# Side-chain replacements in an antibody Fv against PC4

The target was transcriptional coactivator p15 (PC4) from Clostridia: MITINKSGNEQLRIQSGTYKGIEYIDIRVYYYNAAQQEWKPSRKGVAFKRELLLEVVRALEQVAGEHKQQAS

The starting Fv, with heavy (HC) and light (LC) chains each numbered sequentially: VH: EVQLVESGGGLVQPGGSLRLSCAASGYTYSLYVDHWVRQAPGKGLEWVGYNFGLVGSTNYNEKFKGRFTISSDKSKNTAYLQMNSLRAEDTAVYYCSREDLYTDPLYWGQGTLVTVSS VL: DIQMTQSPSSLSASVGDRVTITCRASQAISSKLAWYQQKPGKAPKLLIYSASTLNTGVPSRFSGSGSGTDFTLTISSLQPEDFATYYCQESYSYPDTFGQGTKVEIK

This is the structural model for those sequences.
Amino acid sequence: MITINKSGNEQLRIQSGTYKGIEYIDIRVYYYNAAQQEWKPSRKGVAFKRELLLEVVRALEQVAGEHKQQAS
Amino acid sequence: EVQLVESGGGLVQPGGSLRLSCAASGYTYSLYVDHWVRQAPGKGLEWVGYNFGLVGSTNYNEKFKGRFTISSDKSKNTAYLQMNSLRAEDTAVYYCSREDLYTDPLYWGQGTLVTVSS
Amino acid sequence: DIQMTQSPSSLSASVGDRVTITCRASQAISSKLAWYQQKPGKAPKLLIYSASTLNTGVPSRFSGSGSGTDFTLTISSLQPEDFATYYCQESYSYPDTFGQGTKVEIK
């Protein structure tokens, strides 16, 4: 599980999971629940089958390259 | 809190078709798998299949494969069980159940009765 | 497919008794086991999930134990409202399977 701080009370979490042989990736906003003193998942997120992971990575790299090209 | 309400049950003749609906409400919704489970009169619980709609996967008890189809409409937060070529032995109360993949509790509906007889 | 064998199929007990119900899987299922209570004409009610985790709102007299193939539901002091049928369910792989049920009756 990879955690990226989004704000003081929100984290972006990236994790893989398996449900009965189905491998998936979940990217989701977690929020800190002060009353329960724990981080909880929110409705804000996406999940997809692991077989799409490399395509998503390539798309994100492409987006990063667009920003780099604009700066140059 | 998640609440599940099944509908669409009723009396149908052998060979007929019926579509059951499972309307979900509740707001701590993240990753869920929807199940269908049935119980014939005086019998135990029998798993029909599941739909992991978020990633587009369904699986069935082989006993029902080809006759039953599980689907969902995420915009209506509703799961469906399409039953075709119904037989007398399909007479049962049909339950939907939602499995939360983060906390592992299963939520259950109240069930809907399907009666297959001439 | 995983076979779930529940025992006993029925039992008679008095209020205050300690009741033990067992479930055996035909192969290891880790801790992917749930216990349900069902009363006539009602939907199953989840008692225990992940073999030993008590569901919210379930009285502490219910407990679950076991891992692998052998699992136990225990009611430490049976109450009048506990007379029901109990089912185990494995959710390790598909197809999910249920035990055949254990009917707990008033002695």

All structures and binding effects described here were predicted by computation rather than measured.

## HC V33Y and Y50E

The HC V33Y/Y50E candidate was predicted to perform far worse than the starting template. HC V33 had rested against target Y19, and HC Y50 against target Y19 and I22. The candidate yielded no reliable binding geometry, so crowding or an ill-placed charge remained only possible explanations.

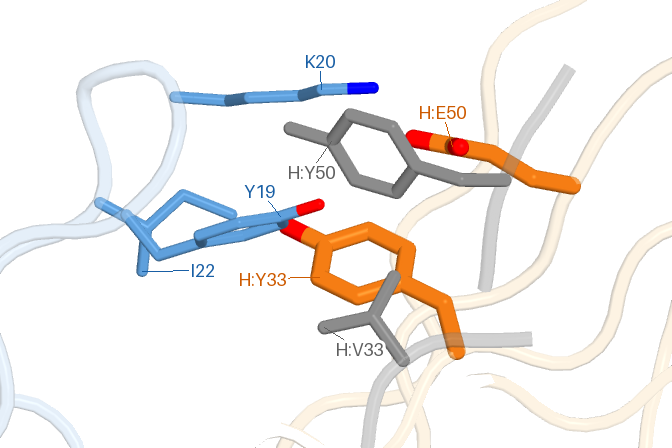
HC V33Y and Y50E near target Y19, K20 and I22, with old side chains gray, new ones orange and target residues blue. In every panel, a dashed line is a polar contact in that particular model; some don't hold up in repeat predictions, and the text doesn't count them.

## HC V55I with LC Y94S and P95T

Given HC V55I with LC Y94S and P95T, the Fv was expected to bind better. Isoleucine kept valine's contacts with target A47, F48 and K49 and also reached Y24, plausibly filling more hydrophobic space. The LC replacements made little direct contact, although the LC S91 and S93 backbones gained hydrogen bonds to target K20. This candidate became the template.

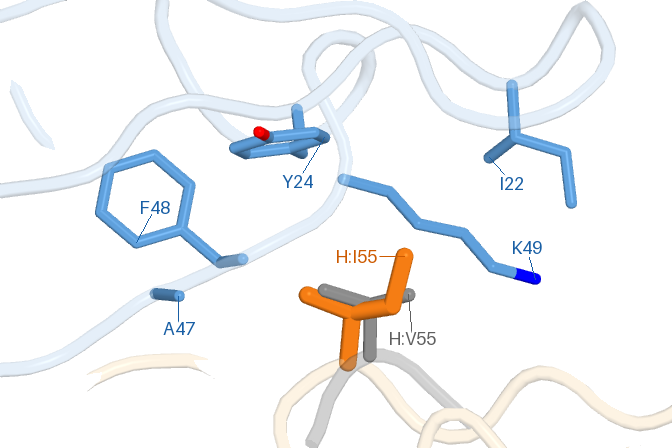
HC V55I with target I22, Y24, A47, F48 and K49.

## HC I55Y and Y102K with LC S93E

The mutant carrying HC I55Y, Y102K and LC S93E was predicted to bind less avidly than the template. HC Y55 found new contacts but lost target Y24, A47 and F48. HC K102 traded tyrosine's hydrogen bonds for a salt bridge with target D26, at the possible cost of repulsion from neighboring R28. LC E93 kept the backbone bond to target K20.

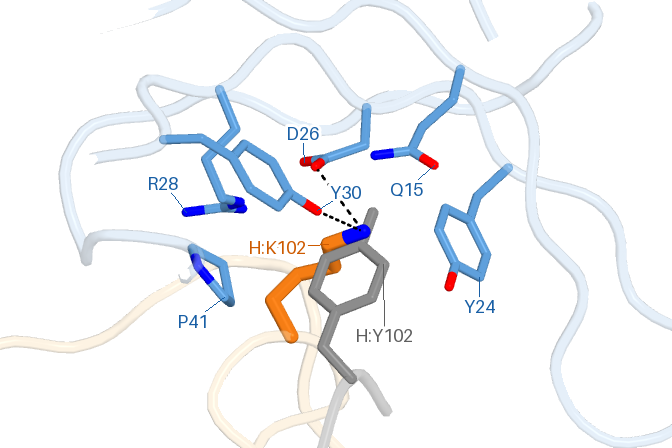
HC Y102K with target Q15, Y24, D26, R28, Y30 and P41.

## HC S30D, Y50E and L101V

With HC S30D, Y50E and L101V, modelled recognition deteriorated sharply. HC D30 and E50 formed salt bridges with target R28 and K20, respectively. However, the shorter HC V101 no longer reached target Y19, which also lost its hydrogen bond with HC H35. The new charge pairs apparently could not compensate for disturbing this tyrosine's surroundings.

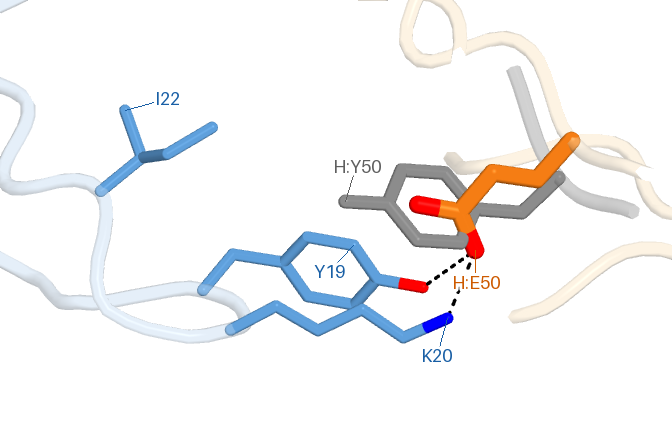
HC Y50E with target Y19, K20 and I22.

## HC S30F and Y50V

The HC S30F/Y50V form performed worse than the template in the predictions. HC F30 lay against target P41 and S42 but lacked serine's backbone hydrogen bond to R28. HC V50 only grazed target Y19, and HC F52 lost contact with it, suggesting a loosened aromatic cluster.

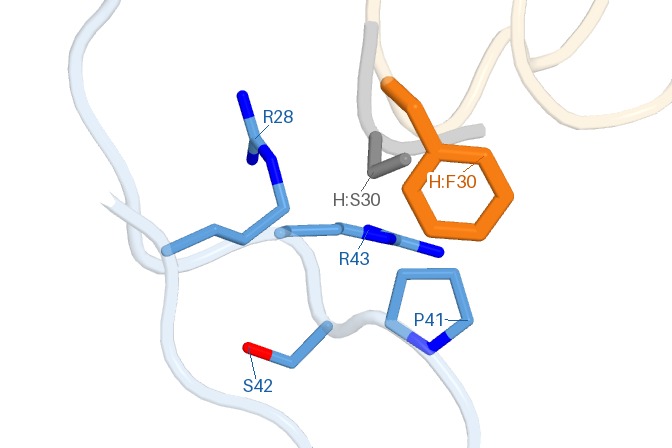
HC S30F with target R28, P41, S42 and R43.

## HC S30A and L54S

An Fv given HC S30A and L54S was expected to bind better. HC A30 preserved the backbone bond to target R28 and the contact with P41, while adding packing against R28, a plausible fit for a methyl group. HC residue 54 only skimmed target A47 in either form. Both replacements entered the template.

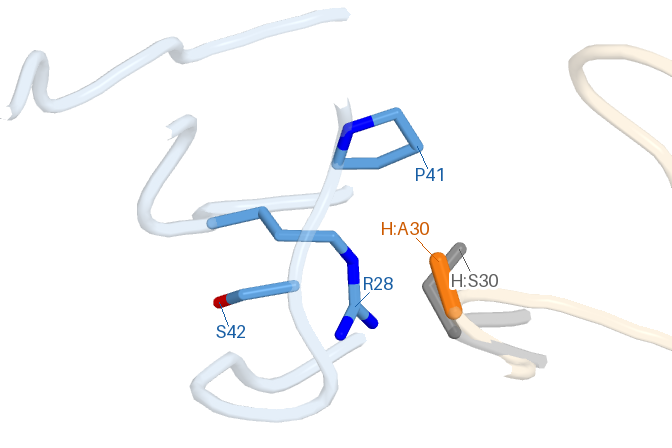
HC S30A with target R28, P41 and S42.

## HC A30S and Y102E

The HC A30S/Y102E mutant was predicted to bind less avidly than the template. The restored serine made only faint contact with target R28 and P41. HC E102 gave up tyrosine's hydrogen bond to target D26, a fellow acid, and bonded to target Y30 instead.

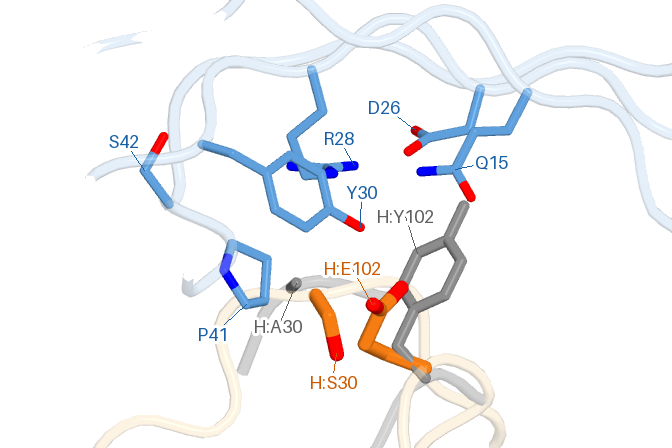
HC A30S and Y102E with target Q15, D26, R28, Y30, P41 and S42.

## HC Y29P and Y102E

With HC Y29P and Y102E, predicted recognition continued essentially unaltered, and the template was retained. Proline removed only a marginal contact with target R43. HC E102 again lacked the bond to target D26, which suggested that this bond was dispensable and cast suspicion on HC A30S in the preceding candidate.

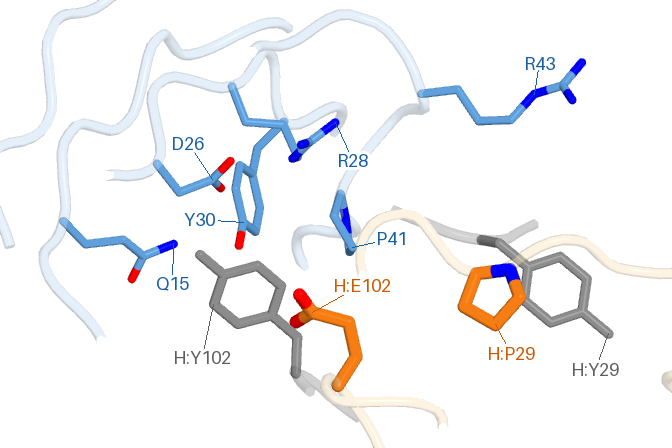
HC Y29P and Y102E with target Q15, D26, R28, Y30, P41 and R43.

## HC F52W and Y102P with LC S94G

The form combining HC F52W, Y102P and LC S94G performed far worse than the template in the modelling. HC W52 added target I22 to phenylalanine's contacts with Y19 and Y24, but HC Y50 and I55 lost those respective tyrosines, perhaps displaced by the larger ring. HC P102 lost target Q15, D26 and P41, while LC residue 94 remained peripheral.

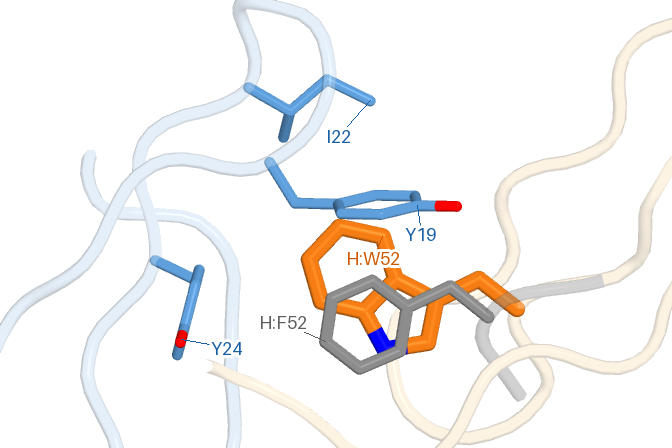
HC F52W with target Y19, I22 and Y24.

## HC Y29W, A30N and Y102I

Given HC Y29W, A30N and Y102I, the Fv was expected to bind worse. HC W29 spread across target P41, S42 and R43, and HC I102 met R28 and P41 without bonding to D26. HC N30 hydrogen-bonded to target R28 and the G45 backbone but lost alanine's packing, possibly a poor exchange since burying polar groups costs hydration.

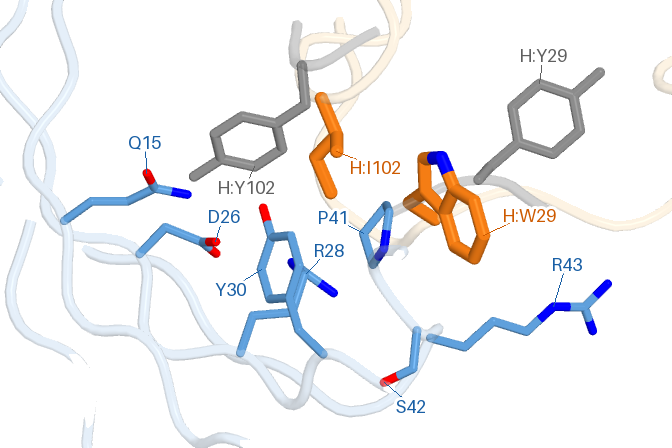
HC Y29W and Y102I with target Q15, D26, R28, Y30, P41, S42 and R43.

## HC Y29P and S57A with LC T95P

The mutant bearing HC Y29P, S57A and LC T95P was predicted to bind more avidly, and became the template. Neither proline contacted the target consistently, and HC A57 merely brushed target I22 and K49. HC T28 gained target R43, while the LC backbone bonds to target K20 disappeared. These contacts did not readily explain the gain.

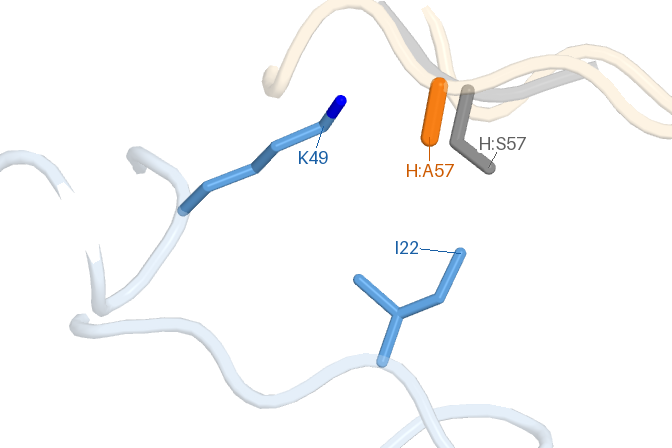
HC S57A with target I22 and K49.

## HC F52P and E99D with LC D96E

With HC F52P, E99D and LC D96E, modelled recognition deteriorated greatly. The exchanged acids preserved their interactions, HC D99 with target Y19 and LC E96 with target K20. HC P52, however, abandoned target Y19 and Y24 for I22, and HC I55 lost target F48 and K49. Removal of the aromatic ring was the likeliest cause.

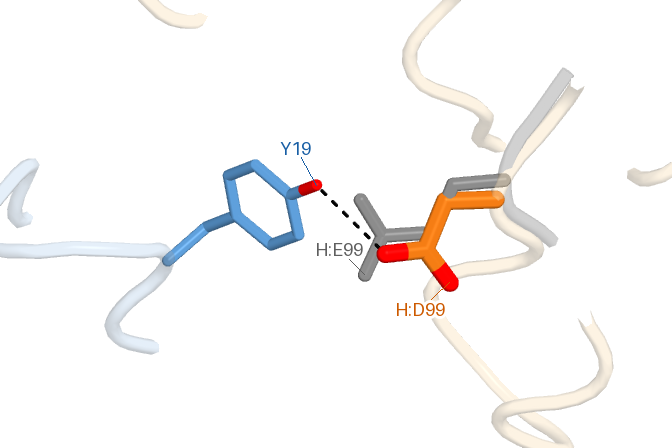
HC E99D with target Y19.

## HC T28I and Y102E

The HC T28I/Y102E form was predicted to perform on a par with the template, which stayed in place. Isoleucine lay against target R43 as threonine had. HC E102 kept target P41 while dropping the D26 hydrogen bond, again at no apparent cost.

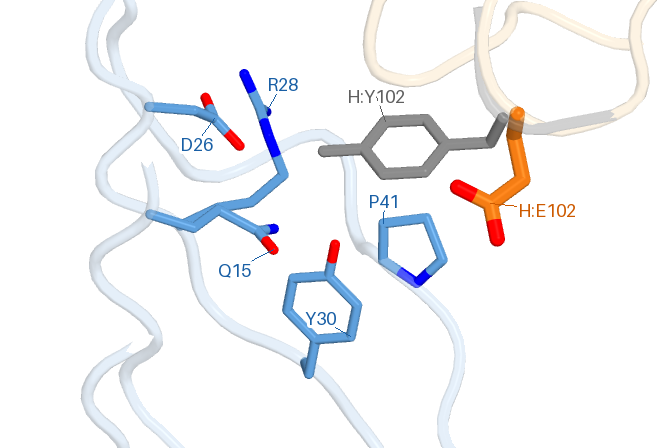
HC Y102E with target Q15, D26, R28, Y30 and P41.

## HC L31K, V33L and Y50F

An Fv given HC L31K, V33L and Y50F was expected to bind far worse. HC K31 exchanged leucine's packing on target D26 and R28 for a hydrogen bond to Y24, perhaps repelled by the arginine. HC L33 and F50 still met target Y19, but HC F52 no longer did, hinting at crowding.

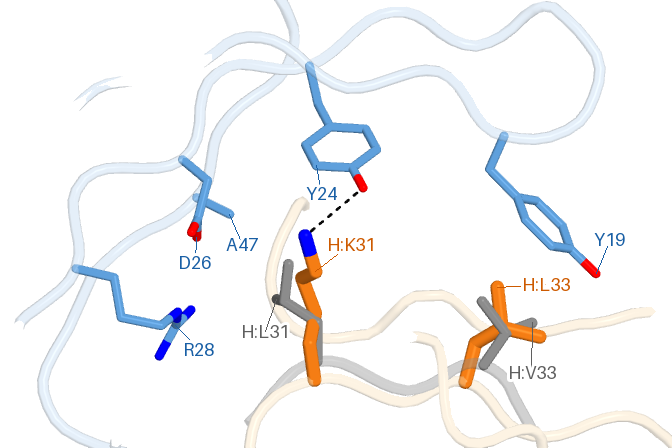
HC L31K and V33L with target Y19, Y24, D26, R28 and A47.

## HC A30S, A57G and Y102E

The HC A30S/A57G/Y102E mutant was predicted to bind far less avidly than the template. HC S30 lost target P41 and bonded to the S42 backbone, HC G57 lost a faint contact with target I22, and HC E102 kept only target P41. Because HC Y102E had been tolerated elsewhere, the missing alanines were the stronger suspects.

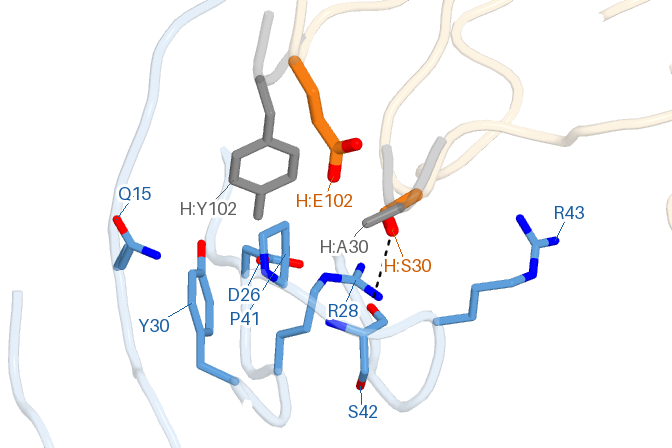
HC A30S and Y102E with target Q15, D26, R28, Y30, P41, S42 and R43.

## HC L31Q, Y50F and G56R

With HC L31Q, Y50F and G56R, predicted recognition was about unchanged, and the template was kept. The neutral HC Q31 hydrogen-bonded to both target D26 and R28, and HC R56, like glycine, scarcely reached target K49. HC F50 held target Y19 and added I22, suggesting that tyrosine's ring mattered more than its hydroxyl.

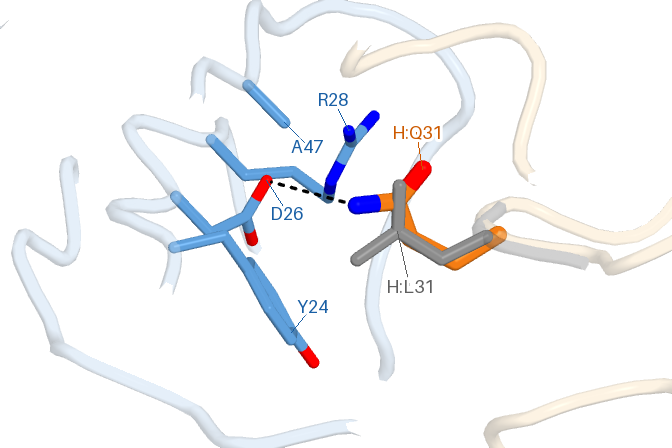
HC L31Q with target Y24, D26, R28 and A47.

## The resulting design

The best design carried HC Y29P, S30A, L54S, V55I and S57A with LC Y94S, LC P95 having been restored. Its interface was modelled with confidence, and it was predicted to bind far better than the starting Fv.

Final sequence: VH: EVQLVESGGGLVQPGGSLRLSCAASGYTPALYVDHWVRQAPGKGLEWVGYNFGSIGATNYNEKFKGRFTISSDKSKNTAYLQMNSLRAEDTAVYYCSREDLYTDPLYWGQGTLVTVSS VL: DIQMTQSPSSLSASVGDRVTITCRASQAISSKLAWYQQKPGKAPKLLIYSASTLNTGVPSRFSGSGSGTDFTLTISSLQPEDFATYYCQESYSSPDTFGQGTKVEIK

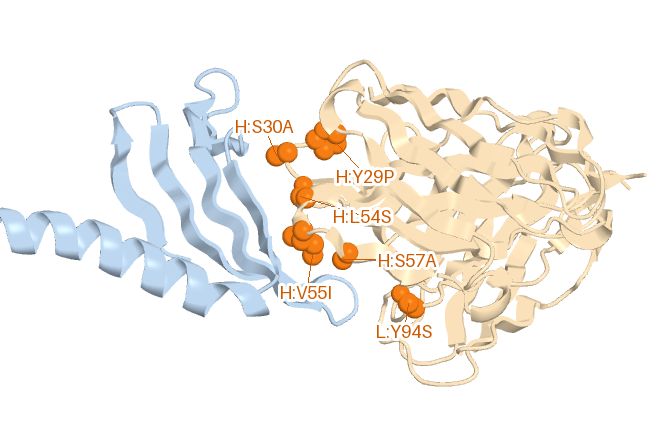
The final complex, with the target pale blue, the binder pale orange and side chains differing from the start as orange spheres.

## What the predictions favored

Target Y19 anchored the modelled interface, enclosed by HC V33, Y50, F52 and L101 and hydrogen-bonded by HC H35 and E99. The predictions favored an aromatic ring at HC 50, phenylalanine at HC 52 and isoleucine at HC 55, where it spanned target Y24 and A47 through K49. The acidic LC D96 paired with target K20.

Near target D26, R28 and P41, they favored a small nonpolar alanine at HC 30 and an uncharged leucine or glutamine at HC 31. HC 102 tolerated glutamate as well as tyrosine.

Since replacements always came in groups, individual effects remained inferences. The predictions argued against enlarging HC V33, resizing HC F52, placing glutamate or valine at HC 50, bringing lysine near target R28, and sacrificing packing around target Y19 for extra salt bridges.